# Design review: an antibody Fv against a carrier domain-containing protein

The target was a carrier domain-containing protein from Hyphomicrobiales.

Target sequence: MGDLNADEAVLVKRLVEIIATEGLVHPQRLDPGASLEADLGLSLDDLTLIGNAVEREFDCDMVPDDEMEACRSVRQLVDLIVGRIAAKSASEPSQGGGFGKPPG

Starting Fv, numbered sequentially along each chain: VH: QVQLQQSGPRLVRPSQTLSLTCAISGDSISSSGVDWSWIRQSPSRGLEWLGRTYYQSRWLNEYAVSVKSRITVNPDTSRNQFTLQLNSVTPEDTALYYCARFIDDGGAEGFDYWGQGTLVTVSS VL: QSALTQPASVSGSPGQSITISCTGTSSDIGKYNSVTWYQQHPDKAPKVLLYYVNNRASGVSSRFSGSKSGNTASLTISGLQAEDQADYHCSSAEGFYKWVFGGGTKLTVL

Structure prediction before any mutation:
């Protein structure tokens, strides 16, 4: 079981920005409970673009299309992506210090 | 129909752990678009959300800052239930405890099903 | 997390209309449309009345309506009936995973 923390609040803010940019949706319309399709008009193609931008920015595996398609609200999409990013961080090998800084 | 049935002791001594169970019927604990929360109610604080558990690729939790150091919410998929554990209780934890389902399916939003409530007294 | 401010009590006579206010900040009610009203009768769990400011939950009478302006949400009950006597709670999102509640308002039908 994992807990969200203050770093995840920053992550959620960044994910909202990505959704707004890739989905061409004004950020104030991204209420957590807003329906991706009915309220925001996001298509499956838009969700693919969002997924690609997330993969690029966070260097994580792309979320499977069927899981993305099952999301109906902004909160569900954010939860799915946060879970994916958290899973990658937990599975990274041998990370005792800062990334890109070799010992010695 | 979704029903939430609570069980657990009503009297807990200070410094001990408060443990409650919520059994779910009419829905699956792993359902998408919902989460499973504990909420408590007291005359001095009104309603207070404590934490949730939900499934998104894996089991995840969020907890209220006020109890984060002491709370655990655990799913049990085999029994279709979830539990609250609140450690190191004090008399300020005396309250009516509810489990509740939060729905967010892109159409409806809110705590739409609640357990019957368990009044827990923390008494020295 | 900030509490939302509700009046402690409100009263009205059968047939009248009353309004219950719920005042927050620009971080909750002022920012989000995820504003929910709950009705709670004595010894019962709360039940959803309105969500997203003014959408009625299934089975809720059209006598219940909601609105918001700025940092204040309002629940209006028209045509008061004896069974409307209850506690009323507002809530708002404060982020994607956090909820804040008002202190509750006791409605008395005289």
């Amino acid at each position: 079981m994992g807990d969200l923390n203050a770093d995840e609040a920053v992550l959620v803010k960044r994910l909202v920005e990505i959704i707004a940019t890739e989905g061409l949706v004004h950020p104030q319309r991204l209420d957590p409970g807003a329906s991706l399709e009915a309220d925001l008009g996001l298509s499956l193609d838009d969700l693919t673009l969002i997924g690609n931008a997330v993969e690029r920015e966070f260097d994580c595996d792309m979320v499977p299309d069927d899981e993305m398609e099952a999301c109906r609200s902004v909160r569900q999409l954010v939860d799915l992506i946060v879970g994916r990013i958290a899973a990658k961080s937990a599975s990274e090998p041998s990370q005792g210090g800062g990334f890109g800084k070799p010992p010695g | 129909q979704v029903q939430l049935q609570q069980s657990g002791p009503r009297l807990v001594r200070p410094s001990q752990t408060l443990s409650l169970t919520c059994a779910i019927s009419g829905d699956s604990i792993s359902s998408s678009g919902v989460d499973w929360s504990w909420i408590r109610q007291s005359p001095s604080r009104g309603l207070e959300w404590l934490g949730r558990t939900y499934y998104q690729s894996r089991w995840l939790n969020e907890y209220a800052v006020s109890v984060k150091s002491r709370i655990t919410v655990n799913p049990d998929t085999s029994r279709n239930q979830f539990t609250l554990q609140l450690n190191s209780v004090t008399p300020e934890d005396t309250a009516l405890y509810y489990c509740a389902r939060f729905i967010d399916d892109g159409g409806a939003e809110g705590f739409d099903y609640w357990g019957q409530g368990t009044l827990v007294t923390v008494s020295s | 997390q900030s509490a939302l401010t509700q009046p402690a009590s409100v009263s009205g006579s059968p047939g009248q209309s009353i309004t219950i206010s719920c005042t927050g900040t620009s971080s909750d009610i002022g920012k989000y449309n995820s504003v929910t009203w709950y009705q709670q009768h004595p010894d019962k769990a709360p039940k959803v009345l309105l969500y997203y400011v003014n959408n009625r939950a299934s089975g809720v009478s059209s006598r219940f309506s909601g609105s918001k302006s700025g940092n204040t949400a309002s629940l209006t009950i028209s045509g008061l009936q004896a069974e409307d006597q209850a506690d009323y709670h507002c809530s708002s999102a404060e982020g994607f995973y956090k909820w804040v509640f008002g202190g509750g308002t006791k409605l008395t039908v005289l």

Every structure and binding outcome described here was predicted by computation, and none was measured.

## 1. Heavy G106Y

For the heavy G106Y mutant, predicted binding strength stayed about the same. This CDR-H3 glycine had only grazed target S35, R72 and S73. Tyrosine packed against R72 without evident benefit, so the starting design was retained.

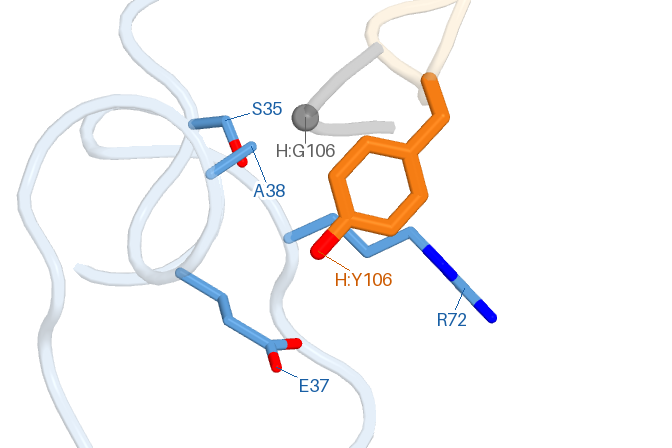
Heavy G106Y near target S35 and R72, with the old binder laid onto the new pose, the old residue gray, the new orange and the target blue. These views use one predicted model apiece and draw its polar contacts as dashes; the discussion ignores those that don't recur across predictions.

## 2. Heavy Q56W + light S34H

Heavy Q56W + light S34H was a large predicted loss for binding. Heavy Q56 in CDR-H2 had rested against target D79 and L80, while light S34 in CDR-L1 skimmed target D31 to G33. The mutant could not be placed reliably, so crowding by the larger rings remained only a plausible cause.

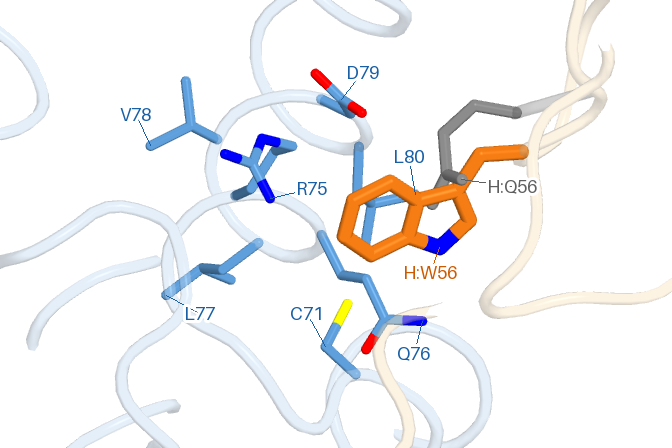
Heavy Q56W near target D79 and L80, with the mutant laid onto the earlier pose.

## 3. Heavy Q56S + light Y97T

Heavy Q56S + light Y97T was predicted to enhance affinity over the starting design, and both substitutions were kept. Heavy S56 hydrogen-bonded to the backbone of target D79 and L80, where glutamine had only packed. In CDR-L3, light T97 gave up tyrosine's hydrogen bond to D79 and lay against target E8. Target R75 exchanged its salt bridges to heavy D104 and E109 for a pairing with heavy D35. The smaller side chains may have let the interface settle differently, though neither was tested alone.

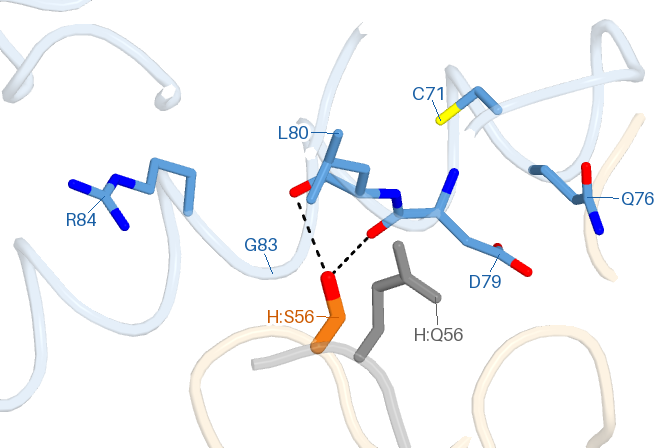
Heavy Q56S beside target D79, L80 and G83.

## 4. Heavy S56D + light T97V

With heavy S56D + light T97V, the Fv was predicted to rank below the best design so far. Heavy D56 still bonded to the backbone of target L80 but no longer to that of D79, whose charge may have repelled it. Light V97, lacking threonine's hydroxyl, lost contact with target E8.

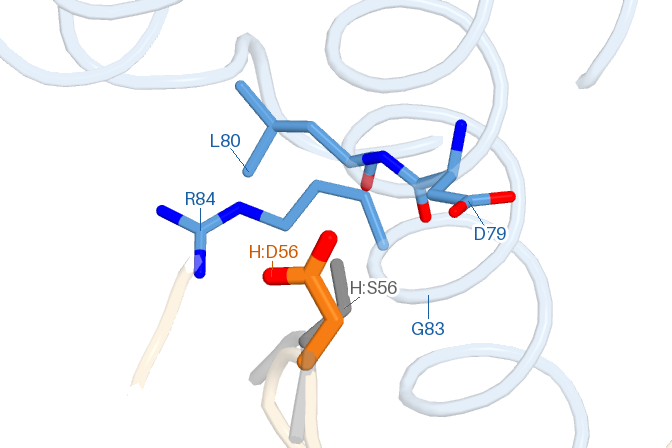
Heavy S56D beside target D79 and L80.

## 5. Heavy R52Q + light N33E

For predicted binding, heavy R52Q + light N33E was very harmful. Heavy R52 in CDR-H2 had formed a salt bridge with target D79, and light N33 a backbone hydrogen bond to target D31. No dependable pose emerged, but removing a positive charge near one aspartate and adding a negative charge near another could both have hurt.

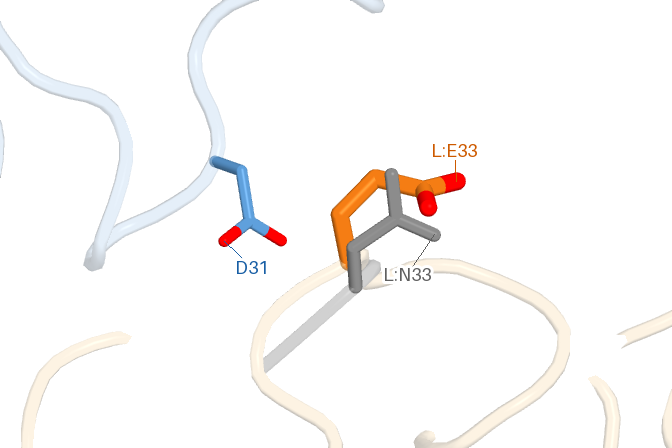
Light N33E with target D31.

## 6. Heavy G106L

For the heavy G106L mutant, modelled binding strength persisted. Leucine leaned on target R72, which glycine had scarcely reached, and heavy D104 regained its salt bridge to target R75. As with tyrosine, extra packing here brought no clear advantage, and glycine stayed.

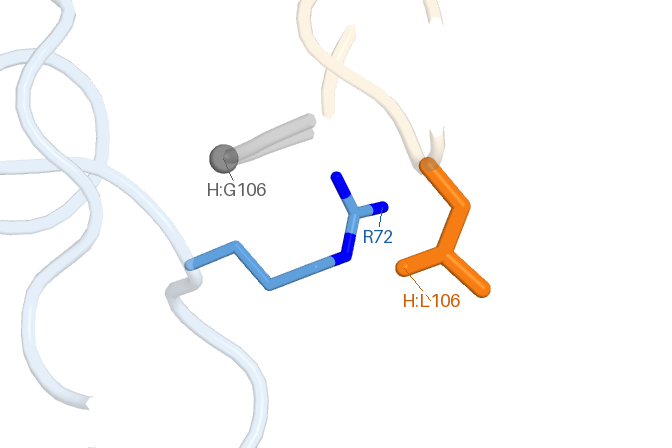
Heavy G106L beside target R72, with the old binder laid onto the new pose.

## 7. Light Y32I + light F96L

Light Y32I + light F96L was a loss for computed binding. Light Y32 had covered target D31 and P32, whereas isoleucine only brushed D31. Light L96 still met target V12, V16, P32, V74 and V78 but missed L30 and D31, and light S34 lost its hydrogen bonds to D31. The broad aromatic rings seemed to fit this surface better than branched side chains.

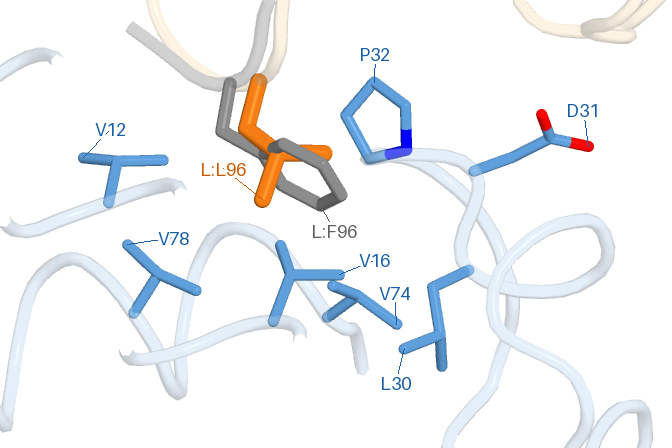
Light F96L among target V12, V16, P32, V74 and V78.

## 8. Light T97N

Light T97N, compared with the best design so far, was predicted to preserve affinity, and it was not adopted. Asparagine made only glancing contact with target E8 and D79, suggesting that threonine's packing against E8 mattered little.

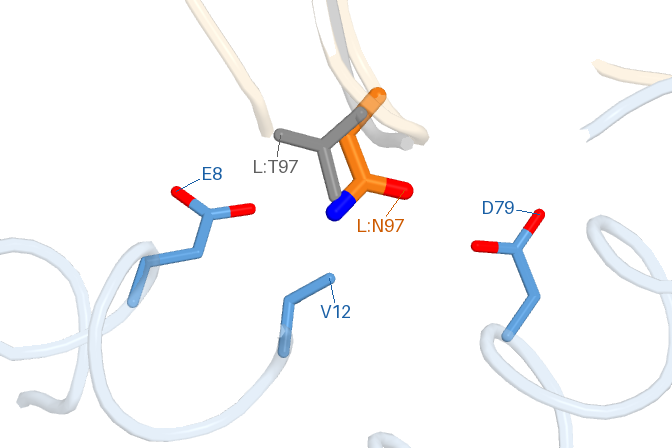
Light T97N near target E8, V12 and D79.

## 9. Heavy R58S + heavy G106D

With heavy R58S + heavy G106D, the Fv was expected to rank above the best design so far, and the pair was carried forward. In CDR-H2, heavy S58 kept arginine's contact with target A87 but not A86, while heavy D106 hardly reached target R72. The gains lay elsewhere: heavy Y54 hydrogen-bonded to target D79, heavy L60 met target V82, and heavy E62 met target E8. CDR-H2 may have seated better, but the credit could not be divided.

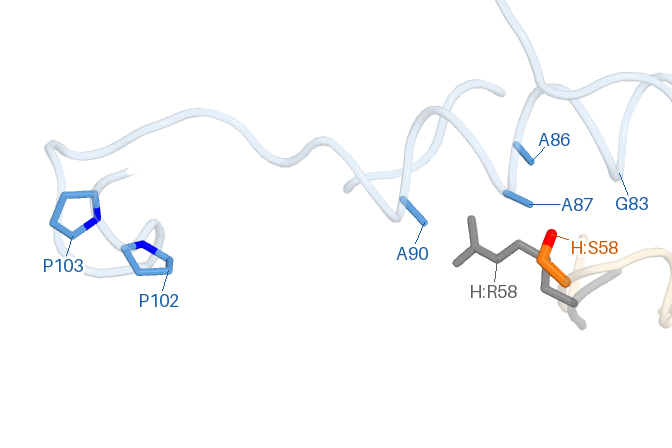
Heavy R58S near target A86 and A87.

## 10. Heavy E109L

For modelled binding, heavy E109L was harmful. In the best design so far, this CDR-H3 glutamate again formed a salt bridge with target R75. Leucine merely grazed target G33, and light W99 also lost its packing against R75. Removing a charge partner of that arginine was the likely cost.

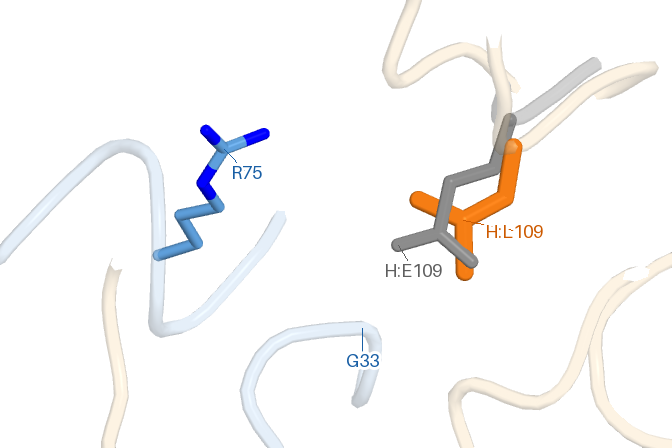
Heavy E109L near target G33 and R75.

## 11. Light N33Y + light F96S

For the light N33Y + light F96S mutant, predicted binding strength shrank sharply, leaving no trustworthy pose. Light N33 had made a backbone hydrogen bond to target D31, and light F96 had covered the hydrophobic patch around target V12, V16, L30 and V74. Serine was probably too small and polar for that patch, although the new tyrosine may also have interfered.

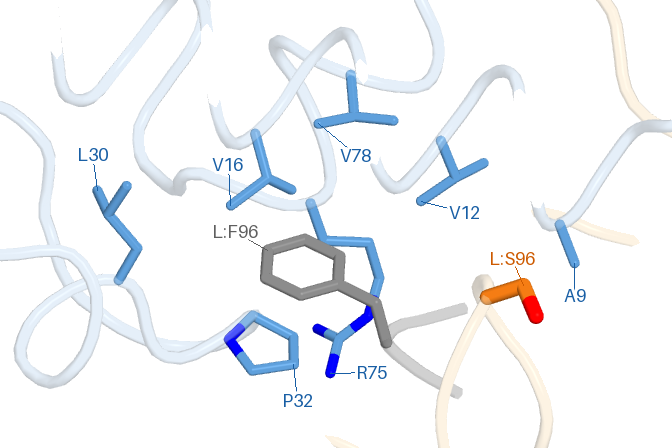
Light F96S near target V12, V16 and P32, with the mutant laid onto the earlier pose.

## 12. Heavy Y54S + heavy D104L

Heavy Y54S + heavy D104L was a major loss for predicted binding. Heavy S54 lost tyrosine's packing and hydrogen bond with target D79. Heavy D104 in CDR-H3 had formed salt bridges with target R72 and R75 and hydrogen bonds with S73 and Q76, whereas leucine only rested on S73. A nonpolar side chain seemed poorly suited to this basic patch, though either substitution could have driven the decline.

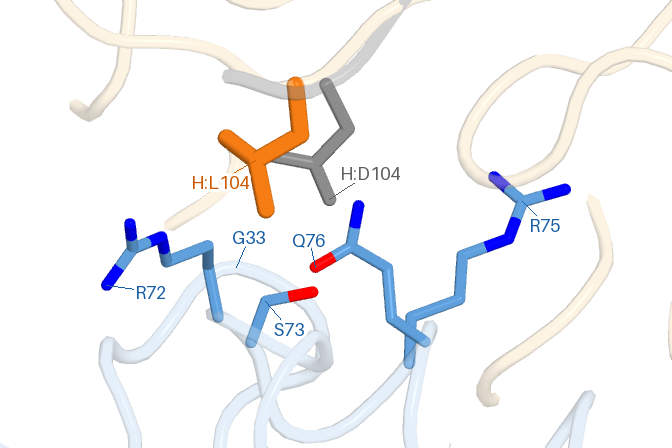
Heavy D104L among target R72, S73, R75 and Q76.

## 13. Heavy D105E + heavy E109G

Heavy D105E + heavy E109G was predicted to reduce affinity relative to the best design so far. The longer heavy E105 packed against target R72, which aspartate had just skimmed, but heavy G109 could not pair with target R75. As with heavy E109L, the result pointed to that missing salt bridge.

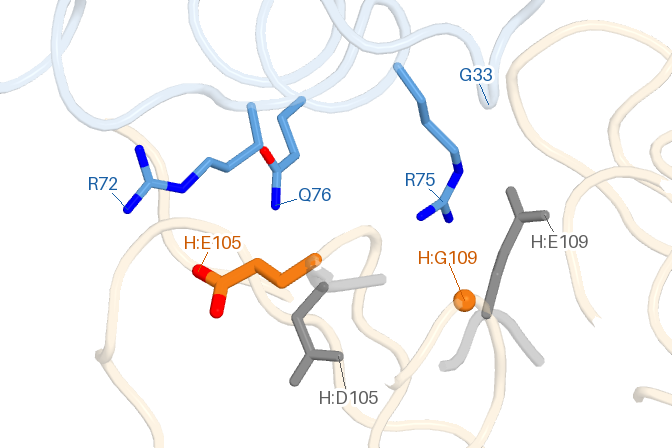
Heavy D105E + heavy E109G near target R72 and R75.

## 14. Heavy L60F + heavy N61H

With heavy L60F + heavy N61H, the Fv was predicted to rank far below the best design so far. Heavy F60 lay on target G83 and A86 instead of V82, and heavy H61 met target M1 where asparagine had brushed N5 and E8. Heavy S58, heavy E62 and light T97 also lost packing, suggesting that the added bulk shifted the interface.

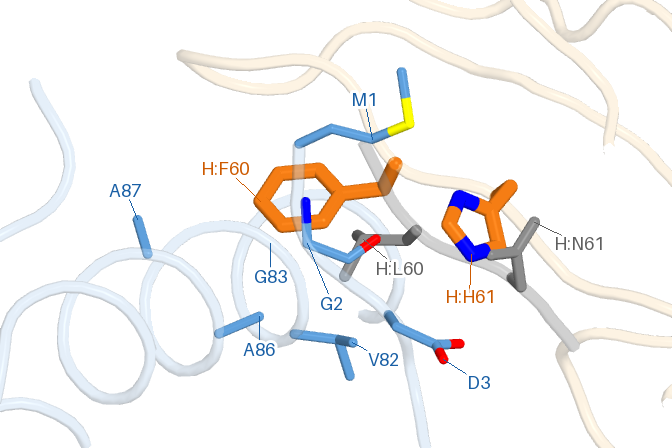
Heavy L60F + heavy N61H near target M1, V82, G83 and A86.

## 15. Heavy Y54F

For computed binding, heavy Y54F was beneficial, and it was kept. The ring lost its hydrogen bond to target D79 but still packed there and also met F99 in the target's C-terminal tail. Heavy W59 and N61 gained contact with target P102, and N61 paired backbone to backbone with target G100. Removing the hydroxyl may have given the tail a more hydrophobic surface to rest on.

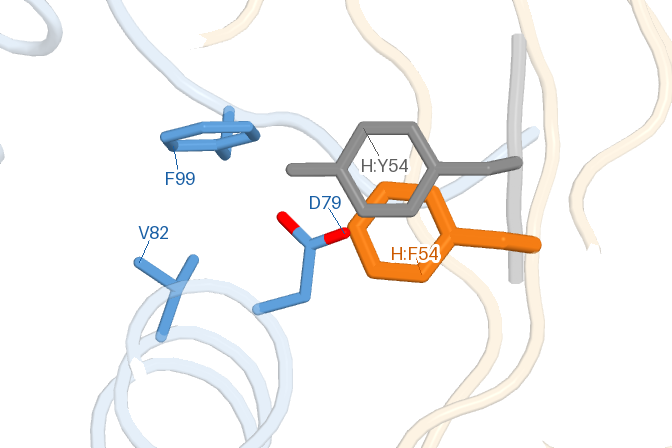
Heavy Y54F among target D79, V82 and F99.

## 16. Heavy R52Y + heavy L60Q

For the heavy R52Y + heavy L60Q mutant, expected binding strength fell steeply. Heavy Y52 packed and hydrogen-bonded with target R75 and D79 but could not reproduce arginine's salt bridge to D79. The polar heavy Q60 left target V82 for L80, and heavy S56 lost its bonds to the target backbone. The new contacts apparently did not compensate.

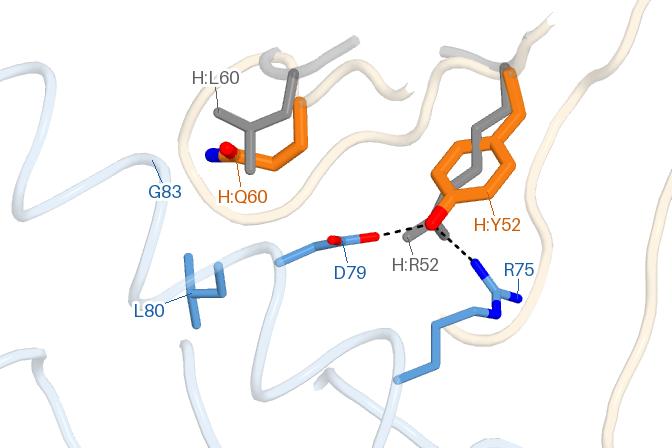
Heavy R52Y + heavy L60Q near target R75, D79 and L80, with the old binder laid onto the new pose.

## 17. Heavy G33N

Heavy G33N was binding-neutral in the prediction and was not retained. In CDR-H1, asparagine turned a faint contact with target Q76 into a hydrogen bond. Heavy W59, T72 and P75 lost packing against the target's tail, which may have offset the gain.

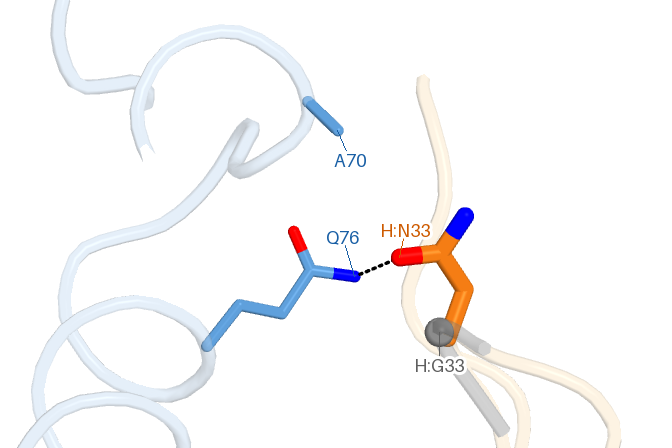
Heavy G33N near target A70 and Q76.

## 18. Heavy S56Q + heavy F102L

Heavy S56Q + heavy F102L, compared with the best design so far, was predicted to reduce affinity greatly. Restoring glutamine replaced the hydrogen bonds to the backbone of target D79 and L80 with simple packing. In CDR-H3, heavy L102 lost phenylalanine's contact with target R75, and heavy N61 and E62 released the target's tail. These losses apparently outweighed a regained salt bridge between heavy E109 and R75.

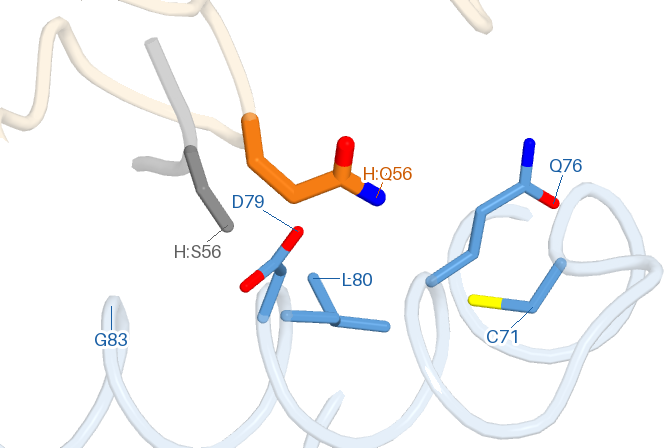
Heavy S56Q beside target Q76, D79 and L80.

## The best design and what the predictions favored

The best design came from mutant 15 and was predicted to bind far better than the start. It carried heavy Y54F + heavy Q56S + heavy R58S + heavy G106D + light Y97T.

Final Fv: VH: QVQLQQSGPRLVRPSQTLSLTCAISGDSISSSGVDWSWIRQSPSRGLEWLGRTFYSSSWLNEYAVSVKSRITVNPDTSRNQFTLQLNSVTPEDTALYYCARFIDDDGAEGFDYWGQGTLVTVSS VL: QSALTQPASVSGSPGQSITISCTGTSSDIGKYNSVTWYQQHPDKAPKVLLYYVNNRASGVSSRFSGSKSGNTASLTISGLQAEDQADYHCSSAEGFTKWVFGGGTKLTVL

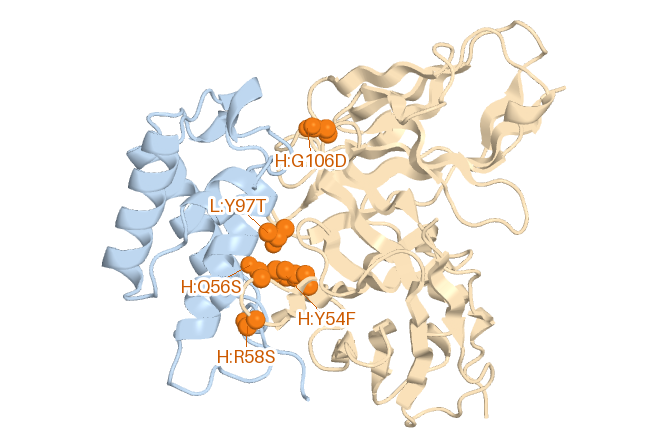
The final complex, with the target pale blue, the binder pale orange and side chains that differ from the start as orange spheres.

Along the target helix around D79, the predictions favored a positive charge at heavy 52, a nonpolar aromatic ring at heavy 54, a small hydrogen-bonding side chain at heavy 56 and leucine at heavy 60. Around target R72 and R75, they favored heavy F102 and acidic residues at heavy 35, 104 and 109, although heavy 35 was never varied and the E109 salt bridge came and went. Aromatic light Y32 and F96 suited the target's D31–P32 loop, with F96 also covering the neighboring valines. Many of these preferences were inferred from paired substitutions, and contacts with the glycine-rich, probably flexible target tail deserved extra caution.

Heavy 106 tolerated varied side chains, and light 97 accepted threonine or asparagine. The predictions disfavored designs that added bulk at heavy 56, 60 or 61, placed acids beside target D31 or D79, removed charge partners of target R75 or D79, or gave up the aromatic rings at the interface.